Biochemist: The target is a methyl-accepting chemotaxis protein signaling domain from Betaproteobacteria.

Target sequence: MDDTSESRRQLAGRLFEAGGRPLSPDDPIFDVVFIARSVMREEQARMTQDLETLATSLAETLARESARLQAVANETRQLVETLAKTAERLEAAETARKQNGPAQVAQLLDGINKVFEEKVRAAVSAANAAPRTPPGVPPAA

Starting minibinder: MSKKEDKEWDKQLKKLAKLIKEGADLAEELYEEAKENPEADDEILEVLKEQKEAAKEFLKKVDKLLNE

The predicted pose of the binder on its target:
Amino acid sequence: MDDTSESRRQLAGRLFEAGGRPLSPDDPIFDVVFIARSVMREEQARMTQDLETLATSLAETLARESARLQAVANETRQLVETLAKTAERLEAAETARKQNGPAQVAQLLDGINKVFEEKVRAAVSAANAAPRTPPGVPPAA
Amino acid sequence: MSKKEDKEWDKQLKKLAKLIKEGADLAEELYEEAKENPEADDEILEVLKEQKEAAKEFLKKVDKLLNE
């Protein structure tokens, strides 16, 4: 509500209806009232902006953590699949070891180990894409 | 079958067990982290738990082979 003669008359009427004294729109008290309302509006706008900034910062932080956790889930799913394939290959390698001897099969198992290590490293990399926050310290936006 | 070749087989099995345990330890850490994140859905928690359980079963198999 802007400081106008109309605004002052409306406010004087409200004050009178609430049991206050009749006031002229020219009364200097209205200078104080409208300054106070302007200060309150500015303060409310500042508080609203601060809340919007905080909400935005929180949303961005949650989006980053969600993206990291989704990447970890993808790499972990691949690791579980690799575990299942490795189990099959280990069974085949044990059978071959009993039939053909361990030298050739040890080389096969070394190859299996290299593939599995690659998948473990991928999962670790996904987990470390953003810093993990120590307990009791919220991440900054 | 030579004793040297059996020792190399055992060495490679122990290396595999170590890698599986490393992955399982990572999954346990991430499971505890994901439990504290309200954006972590049940799928993420389920996959991490599945990895830990699969690693446990696989380590039993490796232990059996090392004792044969």
């Amino acid at each position: 509500m802007d400081d106008t003669s109309e605004s002052r008359r409306q406010l004087a009427g409200r004050l009178f209806e609430a049991g206050g004294r009749p006031l002229s729109p020219d009364d200097p008290i209205f200078d104080v009232v409208f300054i106070a309302r302007s200060v309150m509006r500015e303060e409310q706008a500042r508080m609203t902006q601060d809340l919007e900034t905080l909400a935005t910062s929180l949303a961005e932080t949650l989006a980053r953590e969600s993206a990291r956790l989704q990447a970890v889930a993808n790499e972990t799913r691949q690791l579980v699949e690799t575990l299942a394939k490795t189990a099959e290959r280990l069974e085949a390698a044990e059978t071959a070891r009993k039939q053909n001897g361990p030298a050739q099969v040890a080389q096969l198992l070394d190859g299996i180990n290299k593939v599995f290590e690659e998948k473990v490293r991928a999962a670790v990399s996904a987990a470390n894409a953003a810093p993990r926050t120590p307990p009791g310290v919220p991440p900054a936006a | 079958m030579s004793k040297k070749e059996d020792k190399e087989w055992d060495k490679q099995l122990k290396k595999l067990a170590k890698l599986i345990k490393e992955g399982a330890d990572l999954a346990e850490e991430l499971y505890e982290e994901a439990k504290e994140n309200p954006e972590a859905d049940d799928e993420i928690l389920e996959v991490l738990k599945e990895q830990k359980e699969a690693a446990k079963e696989f380590l039993k198999k490796v232990d059996k082979l090392l004792n044969e």

Structural biologist: All structures and outcomes here are computed predictions of the interface, not measurements.

Biochemist: What does the first round, Glu43Ala/Lys61Gly/Val62Glu, do to the binder?

Structural biologist: Predicted binding is much weaker, so the starting design remains the parent. No reliable pose emerges. The mutations remove salt bridges to the target's Arg77 and Glu91 and put a charge near its Leu90, while glycine may loosen the helix.

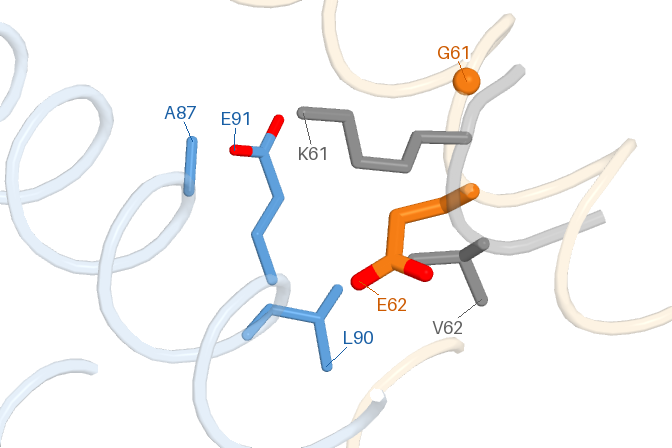
Lys61Gly/Val62Glu overlaid on the parent's pose near Ala87, Leu90 and Glu91, with old side chains gray, new ones orange and target residues blue. Only one of the repeated predictions is pictured each time, with dashes for its possible hydrogen bonds; the description keeps to bonds found in a majority of the models.

Biochemist: And Leu26Met/Leu48Val?

Structural biologist: The modelled interaction is essentially unchanged, and neither is kept. Met26 retains the target's Ala123 and Val124 and reaches Ala127, while position 48 only grazes the target with either side chain.

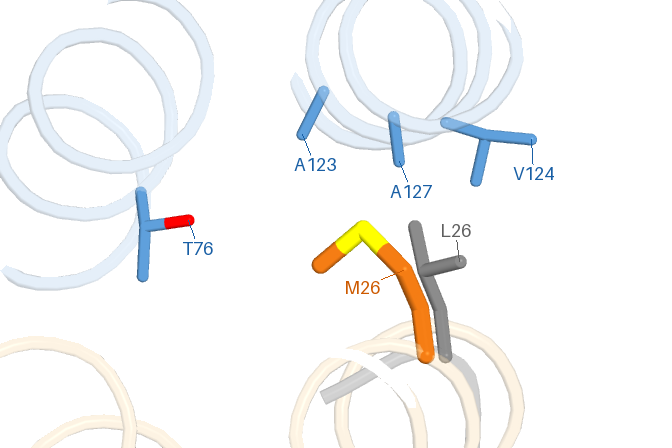
Leu26Met with target Thr76, Ala123, Val124 and Ala127.

Biochemist: What about Asp6Ala/Ala55Thr/Leu65Phe?

Structural biologist: The modelled interaction gets far weaker, leaving the pose uncertain and the parent in place. Alanine cannot replace Asp6's salt bridge to target Arg97, and phenylalanine may fit poorly where Leu65 meets target Leu90 and Glu94. No mutation can be singled out.

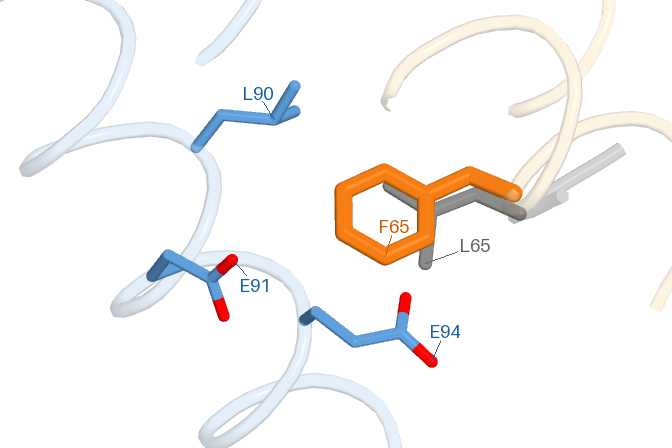
Leu65Phe with target Leu90, Glu91 and Glu94.

Biochemist: How does Ile20Trp/Glu39Leu fare?

Structural biologist: Predicted binding is weaker, so both are dropped. In the parent, Ile20 rests against the target's Leu83 and Phe116, and the loop residue Glu39 against its Leu62. Tryptophan might crowd the first site, but without a trustworthy pose that is conjecture.

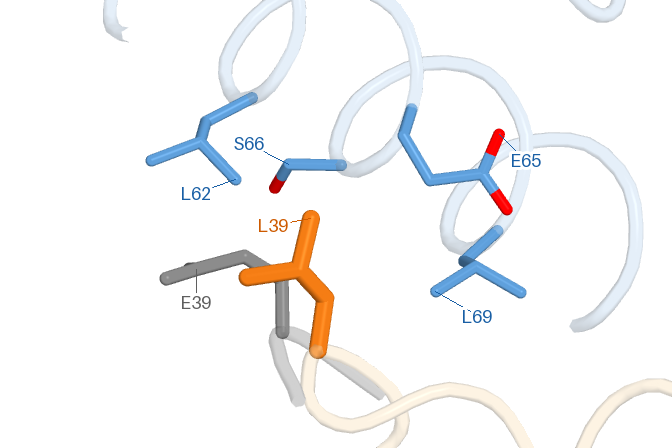
Glu39Leu with target Leu62, Glu65, Ser66 and Leu69.

Biochemist: And Glu29Leu/Glu33His/Lys61Arg?

Structural biologist: This gives a weaker modelled interaction, again without a dependable pose, and is discarded. Glu29 has no lasting contact to lose. Replacing Glu33 relieves a like-charge pairing with target Glu65 but sacrifices a salt bridge to target Arg68. Arginine preserves the charge at 61.

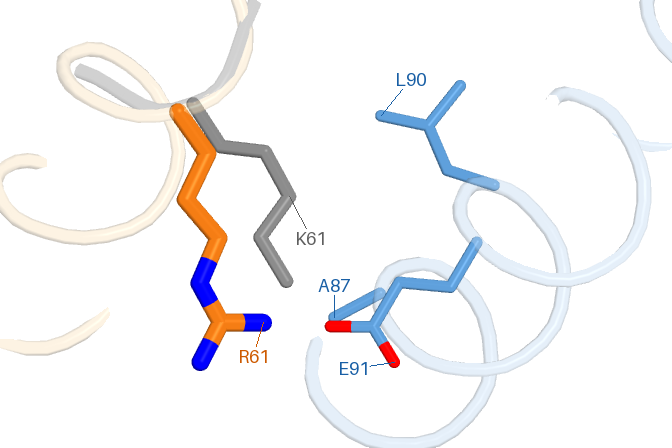
Lys61Arg with target Ala87, Leu90 and Glu91.

Biochemist: What happens with Met1Phe/Glu5Asp/Leu65Met?

Structural biologist: Predicted binding holds level, so the parent stays. Phe1 lets go of the target's Pro102, while Asp5 keeps it but loses Ala103. Met65 stays on target Leu90, exchanging Glu94 for Glu91. Both ends of the binder seem to tolerate some variation.

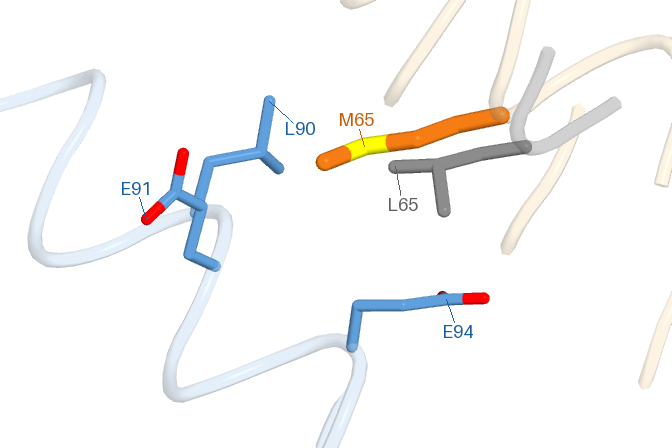
Leu65Met with target Leu90, Glu91 and Glu94.

Biochemist: Next is Glu39Ala/Glu43Asp.

Structural biologist: The modelled interaction gets stronger, and this becomes the parent. Position 39 moves from the target's Leu62 to its Glu65 and Ser66, and binder Asn37 gains a hydrogen bond to Glu65. A small, uncharged residue may let the loop settle beside that acid. Asp43 only brushes target Arg77, where glutamate forms a salt bridge, though the two mutations' effects cannot be separated.

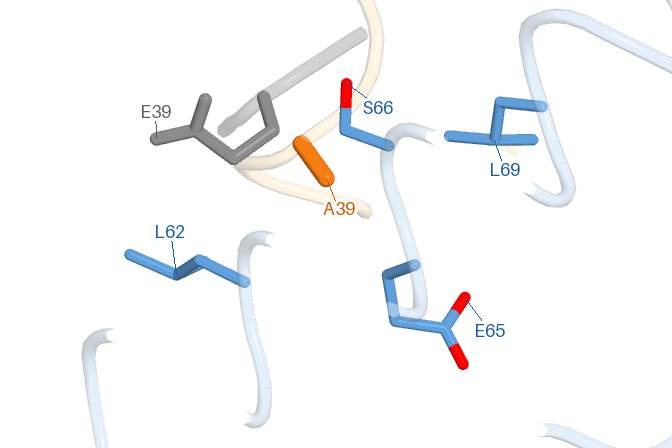
Glu39Ala with target Leu62, Glu65, Ser66 and Leu69.

Biochemist: What about Ala55Ser alone?

Structural biologist: Predicted binding is stronger, and the serine is carried forward. The contacts don't explain why: either residue just skims target Leu83, and binder Glu22 loses its packing on target Val120.

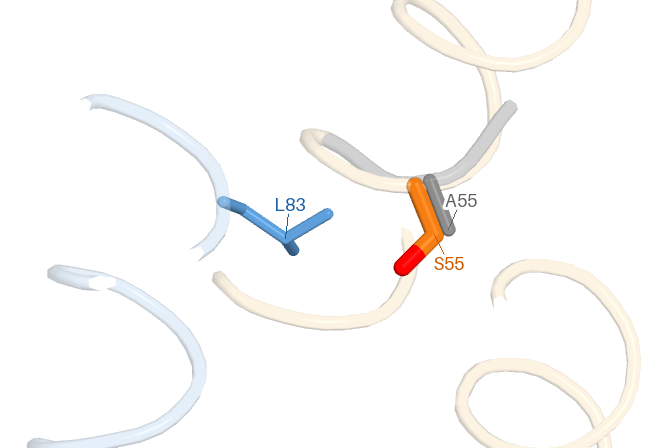
Ala55Ser with target Leu83.

Biochemist: And Glu5Asp/Phe58Leu?

Structural biologist: The pair strengthens the modelled interaction and joins the parent. Leu58, in the second helix, keeps the target's Thr86 and Ala87 but gives up Leu83 and Leu90. Binder Ala54 now meets Leu83, while binder Gln51 leaves target Val80. Perhaps the smaller side chain lets this helix sit more comfortably. Asp5 also adds target Ala103 to its Pro102 contact, so the credit is unresolved.

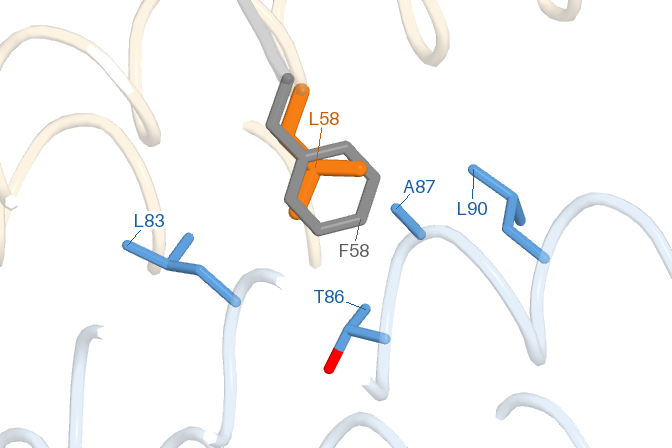
Phe58Leu with target Leu83, Thr86, Ala87 and Leu90.

Biochemist: How about Asp6Glu/Gln51Ala?

Structural biologist: Predicted binding is weaker, and the parent stands. Glu6 preserves the salt bridge to target Arg97 and adds Pro102. Ala51, however, lacks glutamine's reach to pack against target Thr76 and Leu79, and binder Ile44 slips off target Val72 and Ala73. That loosening along the second helix is the likelier cause.

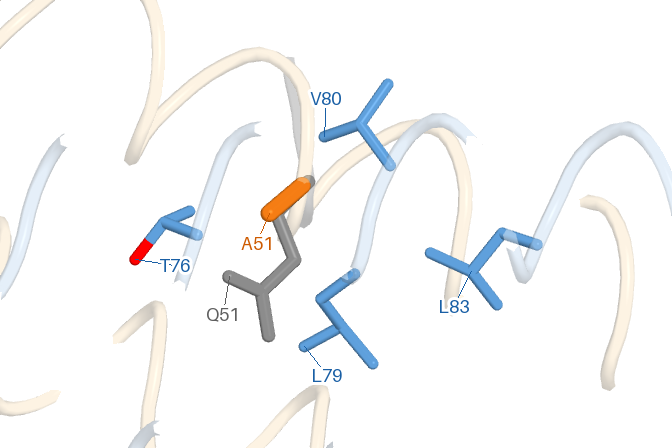
Gln51Ala with target Thr76, Leu79, Val80 and Leu83.

Biochemist: What comes of Leu19Lys/Ala39Tyr/Leu58Trp?

Structural biologist: A far weaker modelled interaction, so none is retained. Lys19 keeps the target's Glu117 but abandons Asn113 and Phe116. Tyr39 shifts to target Ala59 and Leu62 and makes a backbone hydrogen bond with Ser66, while binder Asn37 loses its bond to target Glu65. Trp58 spreads from target Leu83 to Leu90, reaches Phe116 and hydrogen-bonds to Leu83's backbone. Those additions may come at the cost of displacing neighbors, since binder Leu16 leaves target Thr86.

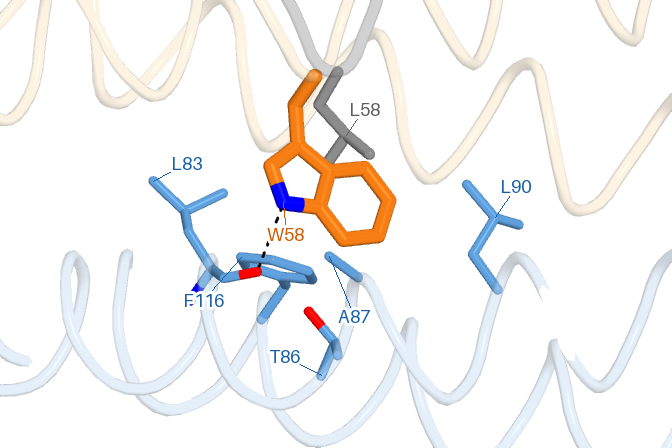
Leu58Trp with target Leu83, Thr86, Ala87, Leu90 and Phe116.

Biochemist: And Gly23Ser by itself?

Structural biologist: Predicted binding hardly moves, so the parent keeps glycine. Glycine grazes the target's Val120; serine also approaches Leu79, Leu83 and Phe116, and binder Leu16 gains target Leu90. There appears to be room for a small side chain.

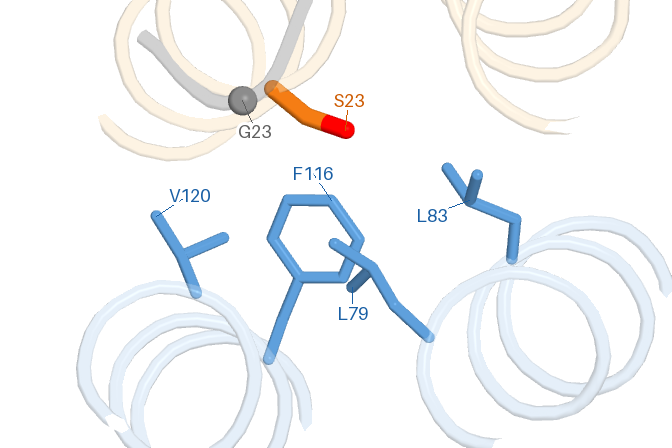
Gly23Ser with target Leu79, Leu83, Phe116 and Val120.

Biochemist: What does Gln12His/Glu22Gln do?

Structural biologist: It leaves the modelled interaction about the same and isn't adopted. His12 keeps the target's Leu109 and Asp110 and the backbone hydrogen bond with Asn113, but loses glutamine's other bond to Asn113. New packing, His12 on target Ala106 and Gln22 on target Val120, may compensate.

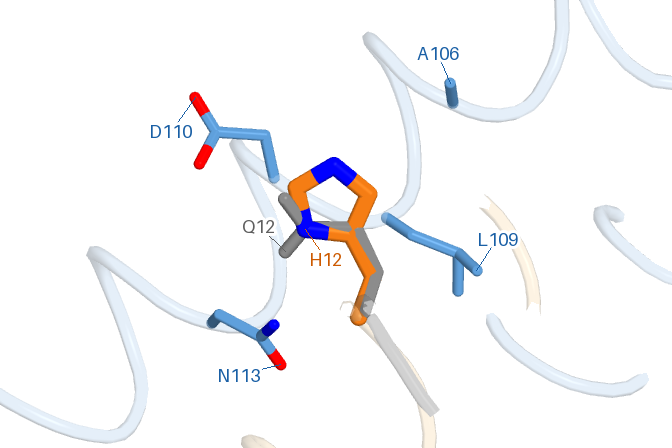
Gln12His with target Ala106, Leu109, Asp110 and Asn113.

Biochemist: And Gln51Phe/Lys61Leu?

Structural biologist: Predicted binding is weaker, so both are set aside. Phe51 extends its packing from the target's Thr76 and Leu79 to Val80 and Leu83. Leu61 adds target Ala87 but cannot form lysine's salt bridge with Glu91. The extra hydrophobic contact may not repay that loss, or the ring may be too bulky.

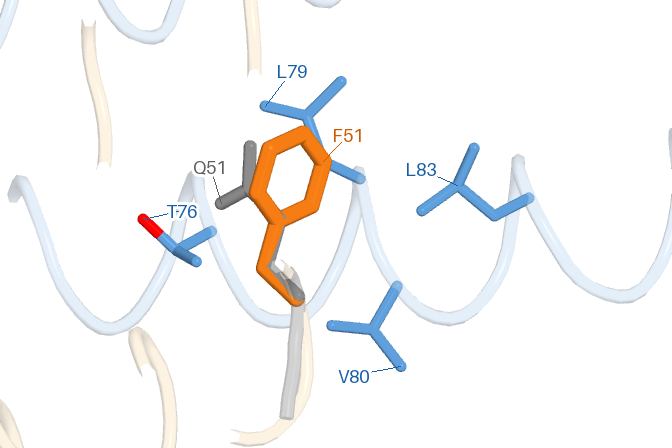
Gln51Phe with target Thr76, Leu79, Val80 and Leu83.

Biochemist: How does Glu8Asp/Gly23Ser/Lys61Arg turn out?

Structural biologist: The modelled interaction gets stronger, making this the parent. Arg61 forms a salt bridge with the target's Glu94 in place of lysine's with Glu91. Ser23 settles against target Phe116, and Asp8 draws back from target Ala106. Serine alone makes no difference, and arginine also appears in an earlier, weaker variant, so the gain may depend on the combination.

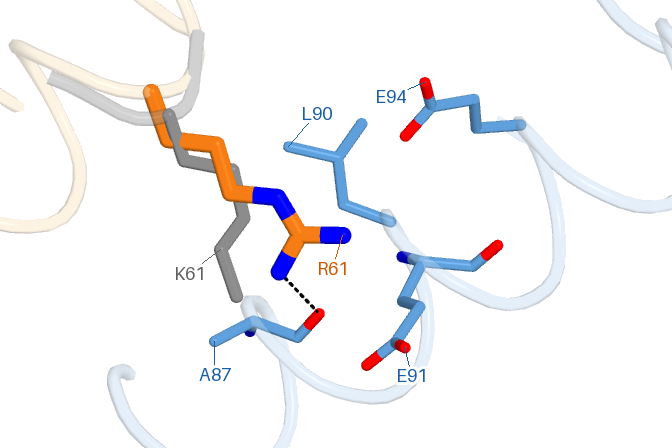
Lys61Arg with target Ala87, Leu90, Glu91 and Glu94.

Biochemist: What about Gln12Arg/Leu19Trp/Glu50Tyr?

Structural biologist: Predicted binding is much the same, and the parent is retained. Arg12 gains a salt bridge to the target's Asp110 but loses a hydrogen bond to Asn113. Trp19 keeps target Phe116 and Glu117, trading Asn113 for Val120, and Tyr50 lies on target Val80 as glutamate does. Binder Ala54 loses target Leu83, so gains and losses may cancel.

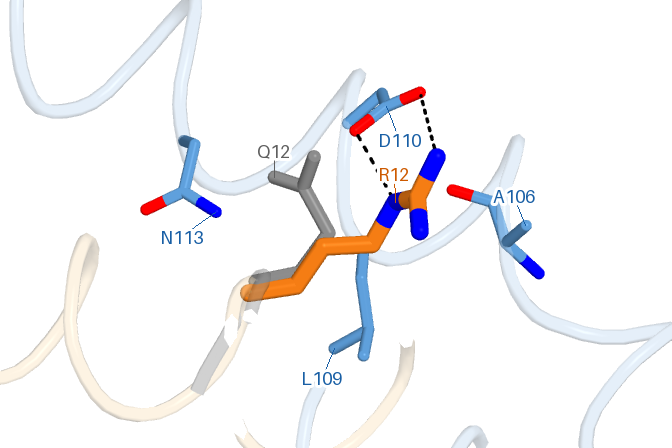
Gln12Arg with target Ala106, Leu109, Asp110 and Asn113.

Biochemist: Which design is best overall?

Structural biologist: The current parent, carrying Glu5Asp/Glu8Asp/Gly23Ser/Glu39Ala/Glu43Asp/Ala55Ser/Phe58Leu/Lys61Arg. Its predicted binding is far stronger than the starting design's, with a confidently modelled interface.

Its sequence is: MSKKDDKDWDKQLKKLAKLIKESADLAEELYEEAKENPAADDDILEVLKEQKEASKELLKRVDKLLNE

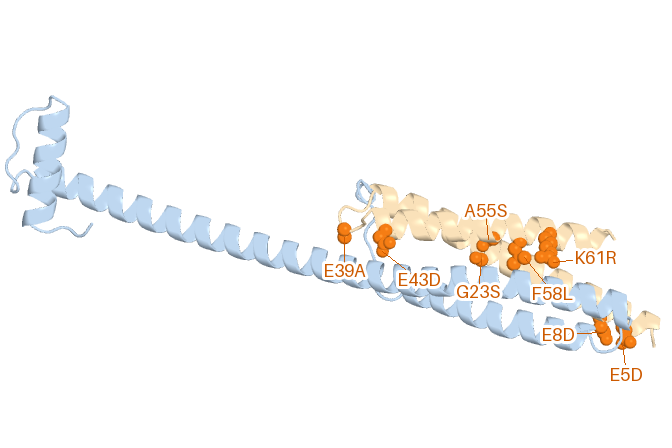
The final complex, target pale blue and binder pale orange, with side chains changed from the start as orange spheres.

Biochemist: So what does this target want from a binder?

Structural biologist: The predictions favor hydrophobic side chains along both binder helices. On the first, Trp9 and Leu13 cover target Leu109, Leu19 and Ile20 meet target Phe116, and Leu26 lies on target Ala123 and Val124. On the second, Ile44 and Val47 cover target Ala73, and Leu58 meets target Thr86 and Ala87.

Polar partners complete the favored interface: Gln12 for target Asn113, Asn37 for target Glu65, and a base at 61 for target Glu91 or Glu94. Acids at 6 and 43 pair with target Arg97 and Arg77, the latter bridge reappearing in the final model.

The predictions also favor small residues at 23, 39 and 55, and glutamine at 51. They lean against bulky replacements at 20, 39 and 58, lysine at 19, and removing the charges at 6, 43 or 61, although each of those warnings comes from combined mutations.